User: The target is a DUF6388 family protein from Enterobacteriaceae: MKTRKQCFEDARQLFISSNQVFIENIQNDAKSIASILGITEDDFINEEVNKAFMKHLDTLPGNSTVRIIEMMAPDEATKKALLLEYYQEISSVLGIPFETYLKENHITL
The starting binder is a nanobody: EVQLVESGGGLVQTGDSLRLSCAASGSNLRILIGAWFRQAPGKQRELVARVLSDGTTAYADFAKVRFTISRDTAKQTVYLQMSSLRPEDTAVYYCAVLDHFAAYWGQGTQVTVSS

The two are predicted to dock like this:
Amino acid sequence: MKTRKQCFEDARQLFISSNQVFIENIQNDAKSIASILGITEDDFINEEVNKAFMKHLDTLPGNSTVRIIEMMAPDEATKKALLLEYYQEISSVLGIPFETYLKENHITL
Amino acid sequence: EVQLVESGGGLVQTGDSLRLSCAASGSNLRILIGAWFRQAPGKQRELVARVLSDGTTAYADFAKVRFTISRDTAKQTVYLQMSSLRPEDTAVYYCAVLDHFAAYWGQGTQVTVSS
Repeated sequence: MKTRKQCFEDARQLFISSNQVFIENIQNDAKSIASILGITEDDFINEEVNKAFMKHLDTLPGNSTVRIIEMMAPDEATKKALLLEYYQEISSVLGIPFETYLKENHITL
Repeated sequence: EVQLVESGGGLVQTGDSLRLSCAASGSNLRILIGAWFRQAPGKQRELVARVLSDGTTAYADFAKVRFTISRDTAKQTVYLQMSSLRPEDTAVYYCAVLDHFAAYWGQGTQVTVSS
């Protein structure tokens, strides 16, 4: 079954393919900046792309993780399973019962 | 891989203050929810306090007056300021963090309050 991490990686790749000019600018910057920072060009590129991708996720409406699961899950069964897993994690960190979290947030799965 | 490092626990006297810290290591971590839980011997783990990314906080009844949760987004650190400590606050305190990818739990830090 496709995992949440796989959904995020697919979304990251979609971001890259949709922003090629921006990615090319990062690649060009790496040629001069990476050595100054004492890291490889690939590490510089990966870090800058990750920062831009995370900033992009912040622009999505609502909960970005829920949005990524909705966009990238291959079918309804996988989408529901991944959302269930995520809502259970949220309720655990919030310290409230899972069913209470669903009810208070009007979530039906 | 994200690692949570808890610190600030120890042995203190009734009435003392302590500040617990939970530092999250790892690039690109964005804390959506930070929380502190505690577990005394023979008891269930219980929420102490939580803070959301927008700064909204919530506290267990026993913590509302005496404890303050906060976060430092630049350092990706969650704090629990504990004041007017009592022997019943003796427990292992656990940090929990939710980011975009997962929930993470710390190993716990012991707080012991002597009478």
Where do they meet?

Expert: On a mostly helical surface. The binder's CDR3 reaches target R4, F8 and E89, its CDR1 reaches target M54 and D58, and framework and loop residues surround target V93 and L94. Numbering is sequential along each chain, not an antibody scheme. All structures and binding outcomes here are computed predictions, not measurements.

User: Binder L98, in CDR3, rests against target Y86, E89, I90 and V93. What's L98F likely to do to binding?

Expert: The prediction is weaker binding, with no reliable placement on the target. Leucine's flexible, branched shape may suit this helix better than a rigid ring. The parent sequence, the best design so far, stays.

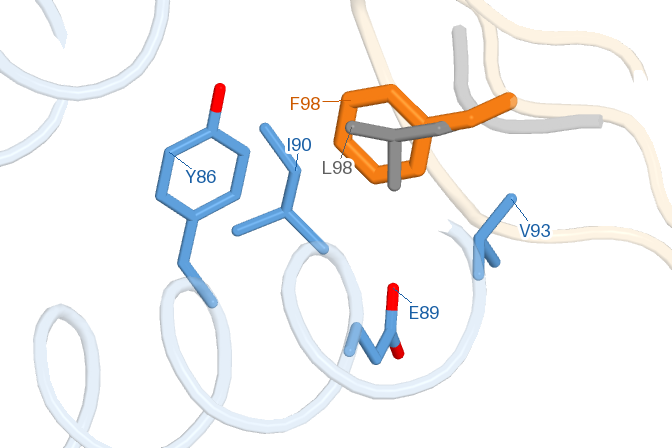
L98F beside target Y86, E89, I90 and V93, with the old side chain gray, the new one orange and target residues blue. Throughout, dashed lines are the polar contacts of just the one model drawn; the discussion ignores those that don't recur across predictions.

User: Binder R30, in CDR1, touches target M54 and forms a salt bridge with D58. What would you expect from R30L?

Expert: Expect weaker binding, so the change is dropped. The candidate has no dependable pose. Leucine cannot pair with D58, which may contribute.

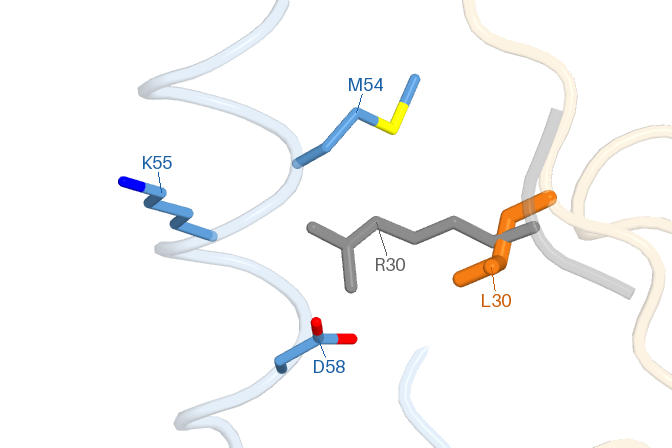
R30L with target M54, K55 and D58.

User: Binder N28, in CDR1, contacts target N50 and M54, and L98 lies along the Y86–V93 stretch. Does N28A with L98Y improve complementarity?

Expert: No, predicted binding worsens greatly, and the pose is uncertain. A second aromatic ring at 98 fits the idea of crowding, though N28A may share the blame.

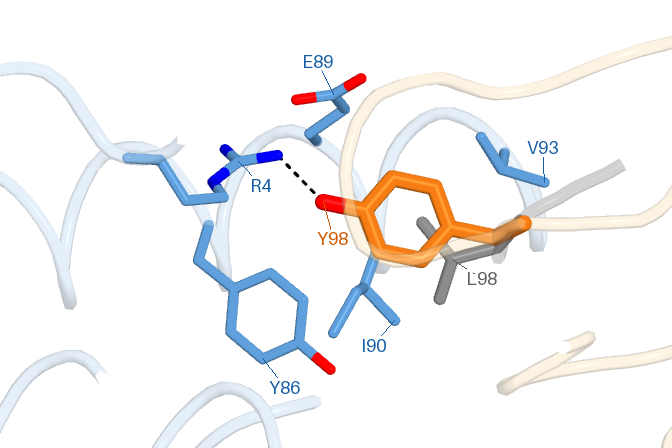
L98Y with target R4, Y86, E89, I90 and V93.

User: Binder R50, in CDR2, touches target L94 and hydrogen-bonds to its backbone, while D99 in CDR3 grazes target Y86. What are R50K and D99N likely to do?

Expert: Likely diminish binding, by the prediction, which finds no trustworthy pose. Lysine keeps the charge but may miss the backbone that arginine reaches. D99N also removes a charge, so the cause is unresolved.

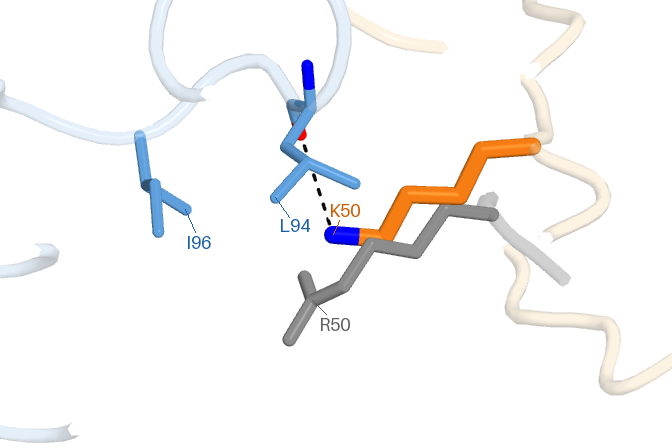
R50K with target L94 and I96.

User: Binder I33, in CDR1, contacts target V93 and L94. F101, in CDR3, meets target F8 and M54, and its backbone bonds to R4. What would you expect from I33N with F101D?

Expert: Expect much weaker binding. The complex cannot be placed with confidence. Both changes put polar groups against greasy surfaces, probably giving up favorable burial, but their effects cannot be separated.

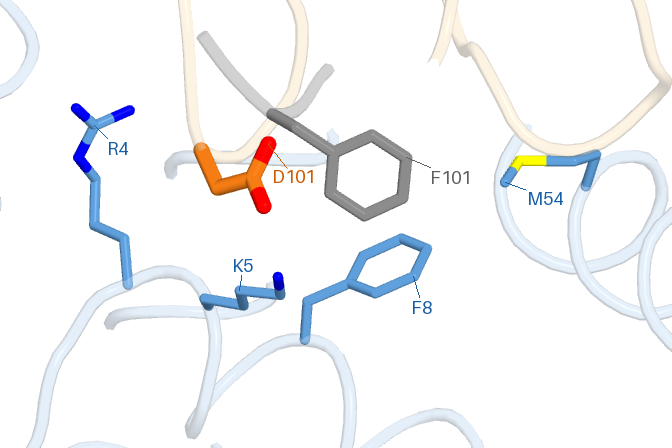
F101D with target R4, K5, F8 and M54.

User: Binder A103, in CDR3, touches target E89 and bonds to it through the backbone. Does A103S improve the fit?

Expert: No, predicted binding is about unchanged, and the parent sequence stays. Serine keeps both interactions, and binder F101 picks up target K5. A backbone bond needs no particular side chain, which may explain the tolerance.

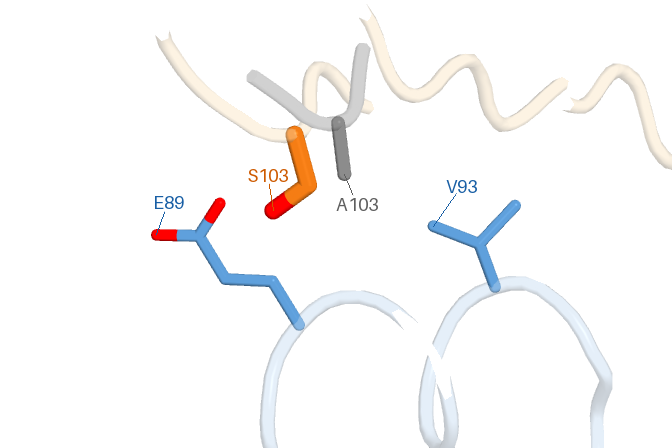
A103S with target E89 and V93.

User: Binder A102, in CDR3, only brushes target R4 and E89. What's A102G likely to do?

Expert: Likely enhance binding, according to the prediction, and this becomes the parent sequence. Glycine brushes the same residues, so contacts don't explain the gain. Its backbone freedom may let the loop settle more comfortably.

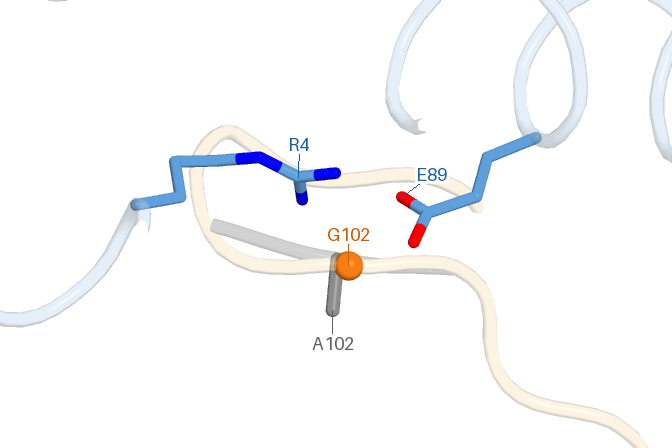
A102G with target R4 and E89.

User: In CDR3, binder V97 skims target V93, and G102 skims R4 and E89. What would you expect from V97W with G102W?

Expert: Expect far weaker binding, with no credible pose. Two bulky rings could distort CDR3 or block its approach, and either might suffice. Slight contact need not mean spare room.

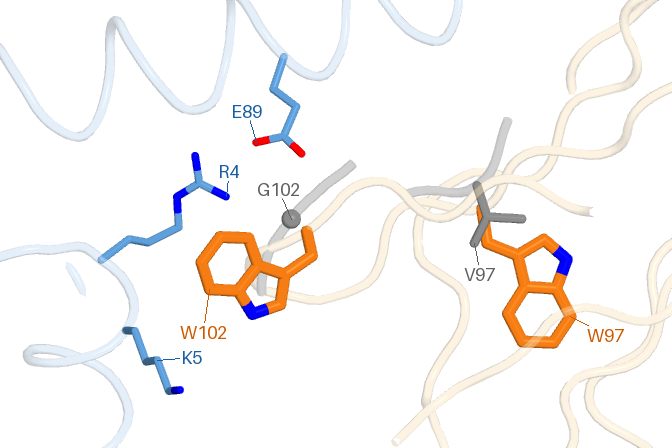
V97W and G102W with target R4, K5 and E89.

User: Binder A35, in CDR1, sits against target V93. Does A35F improve complementarity?

Expert: No, modelled binding worsens sharply, and no firm pose emerges. Target V93 is already enclosed by binder I33, F37, A96 and L98, so a ring probably takes space it needs.

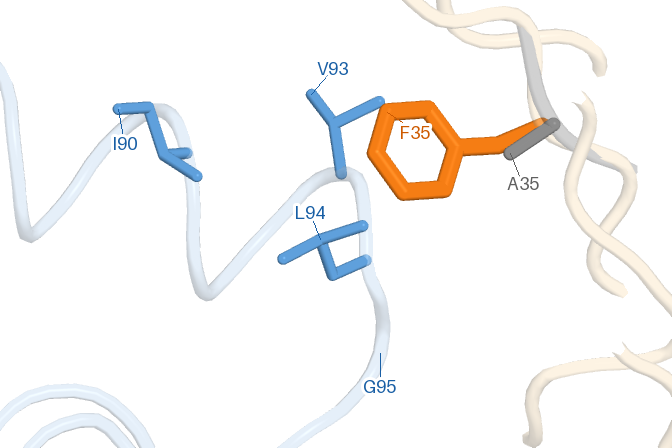
A35F overlaid on the parent sequence's pose, with target I90, V93, L94 and G95.

User: In this parent sequence, binder N28 touches target N50, and A35 touches V93. What are N28T and A35S likely to do?

Expert: They are predicted to enhance binding, and both carry forward. T28 has no steady target contact, while S35 keeps touching V93 and hydrogen-bonds to its backbone. Binder H100 gains a backbone bond to target R4, and L98 loses target Y86. A small hydroxyl plausibly adds a bond without crowding, but neither change is isolated.

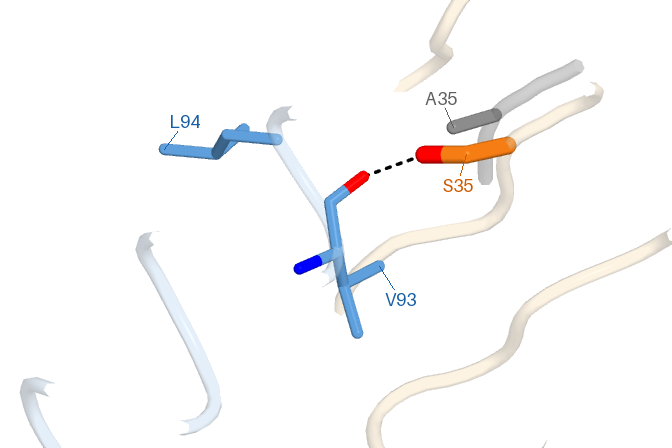
A35S with target V93 and L94.

User: Binder R30 still meets target M54 and D58, and G102 lies near R4 and E89. What would you expect from R30K with G102S?

Expert: Expect weaker binding, so neither is kept. K30 retains the salt bridge but loses M54, and S102 remains marginal. Binder H100 gains target L57, and A103 bonds to E89 through its backbone. Losing M54 or glycine's flexibility may outweigh those additions.

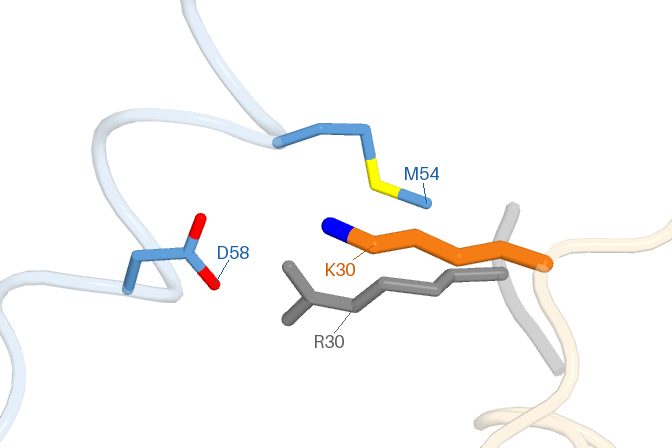
R30K with target M54 and D58.

User: Binder F101 now contacts target K5 and F8, with a backbone bond to R4, and R30 holds M54 and D58. Does R30G with F101Y improve the fit?

Expert: No, computed binding is roughly unchanged, and the parent sequence stands. Y101 keeps phenylalanine's contacts, while G30 has no lasting ones. The salt bridge therefore seems dispensable here, unless tyrosine offsets its loss.

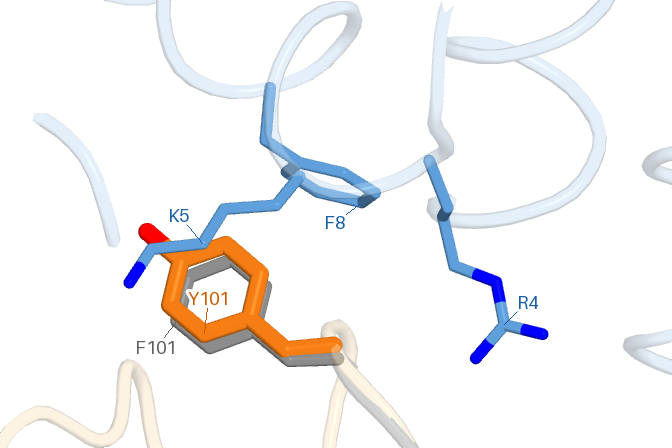
F101Y with target R4, K5 and F8.

User: Binder S35 and A96, in CDR3, both touch target V93, and S35 bonds to its backbone. What are S35K and A96L likely to do?

Expert: The prediction is a steep fall in binding, with an unreliable pose. Both enlarge side chains around V93, and lysine may bury a charge. Crowding would agree with A35F, though the blame can't be divided.

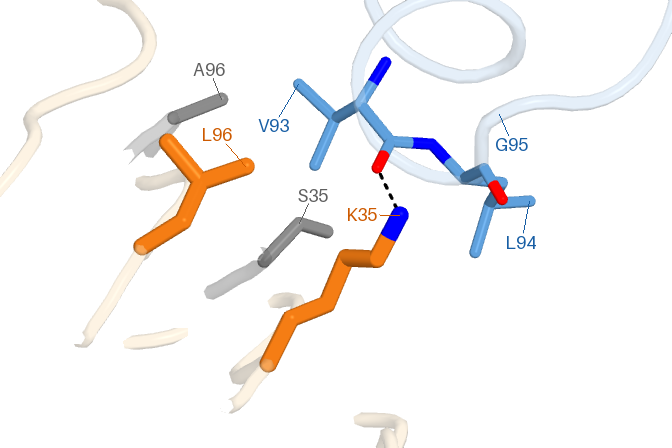
S35K and A96L with target V93, L94 and G95.

User: With binder S35 bonded to target V93 and G102 near R4 and E89, what would you expect from reverting both, S35A and G102A?

Expert: Expect weaker binding, so serine and glycine stay. A35 touches V93 without the hydrogen bond, A102 stays peripheral, and binder A103 gains its backbone bond to E89. The lost bond may matter, but the earlier preference for glycine could explain the drop alone.

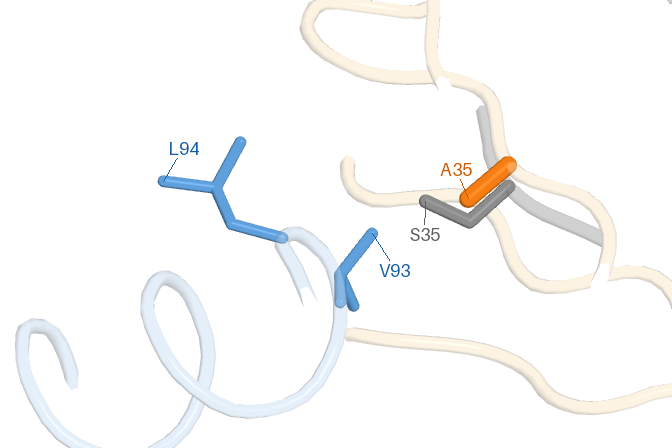
S35A with target V93 and L94.

User: Binder L52, in CDR2, grazes target L94. H100, in CDR3, contacts target F8 and M54, with a backbone bond to R4. Does L52E with H100F improve complementarity?

Expert: Yes, predicted binding improves, giving a new parent sequence. F100 keeps those contacts and also reaches target L57, S64, T65 and I68, while E52 still only grazes L94. Binder I33 gains target I90, A103 gains its backbone bond to E89, and F101 loses its bond to R4. Phenylalanine probably suits this largely nonpolar pocket better than histidine, though L52E may contribute.

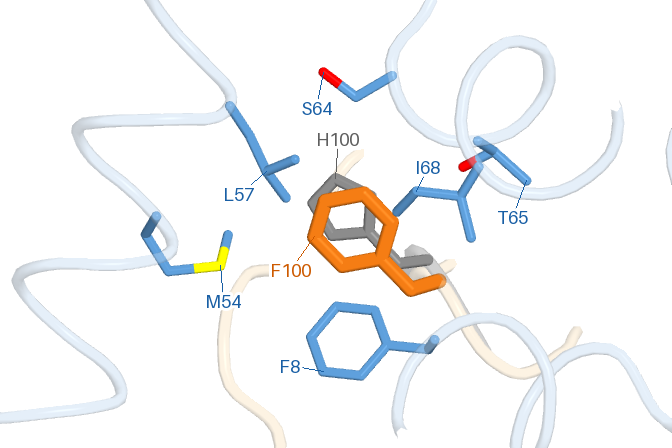
H100F with target F8, M54, L57, S64, T65 and I68.

User: Binder I33 now meets target I90, V93 and L94, and A103 touches and bonds to E89. What are I33S and A103V likely to do?

Expert: They are predicted to diminish binding greatly, leaving no convincing pose. Serine, like asparagine earlier, probably covers this hydrophobic patch poorly, but branched valine could also crowd E89.

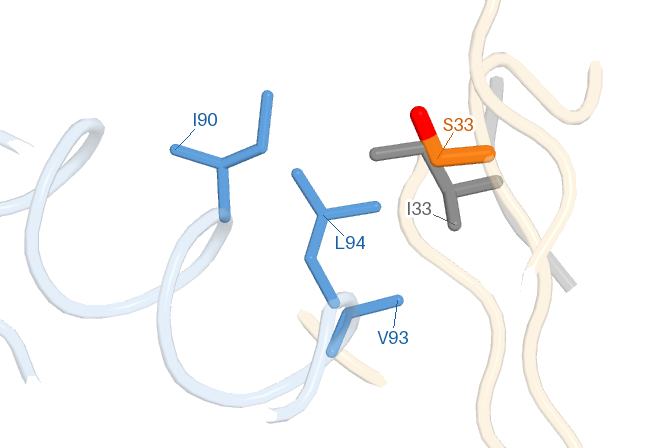
I33S with target I90, V93 and L94.

User: Binder R30 again touches target M54 and pairs with D58. What would you expect from R30Y?

Expert: Expect weaker binding, so arginine stays. Tyrosine keeps M54 but loses the salt bridge. Since glycine was tolerated alongside F101Y, the cost may come from an ill-fitting side chain as well as the missing charge.

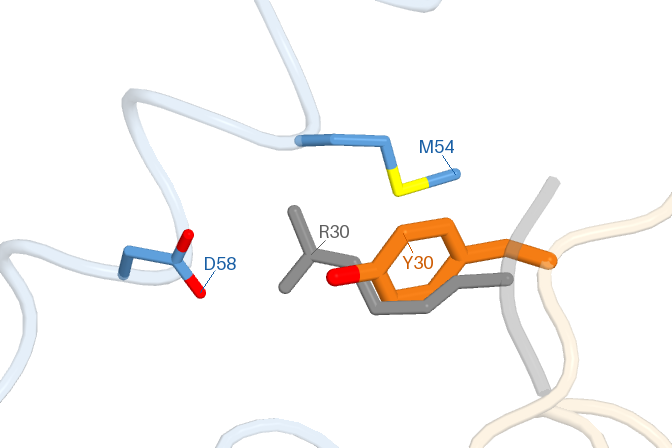
R30Y with target M54 and D58.

User: Which design is best overall, and what does this target want from a binder?

Expert: The best carries N28T, A35S, L52E, H100F and A102G. It is predicted to bind far better than the start, with a confidently modelled interface.
Its sequence is: EVQLVESGGGLVQTGDSLRLSCAASGSTLRILIGSWFRQAPGKQRELVARVESDGTTAYADFAKVRFTISRDTAKQTVYLQMSSLRPEDTAVYYCAVLDFFGAYWGQGTQVTVSS

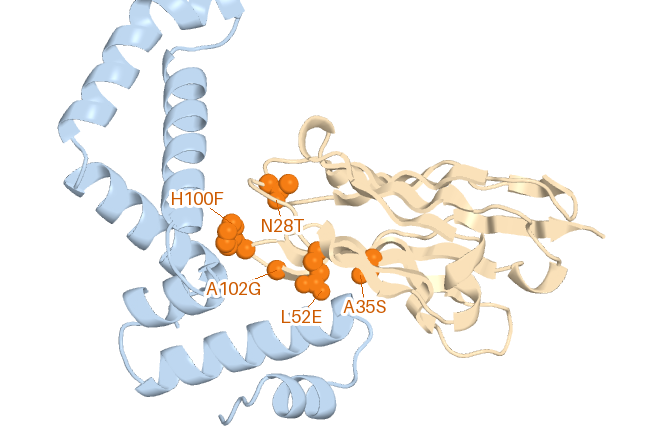
The final complex, with the target pale blue, the binder pale orange and side chains that differ from the start as orange spheres.

The predictions favor close hydrophobic cover of target I90, V93 and L94 by binder I33, F37, L47 and L98. They favor small residues at binder 35 and 96, with S35 and R50 bonding to the target backbone.

Around target F8 and M54, they favor phenylalanine at binder 100, supported by L29 and by phenylalanine or perhaps tyrosine at 101. Arginine is the safest choice at 30, reaching both M54 and D58, though its salt bridge may not be essential. Glycine is preferred at 102, and alanine or serine suits 103.

They argue against rings at binder 98 and bulk at 35. More tentatively, since these came only in paired changes, they disfavor large residues at 96, 97 and 102, polar ones at 33, and aspartate at 101.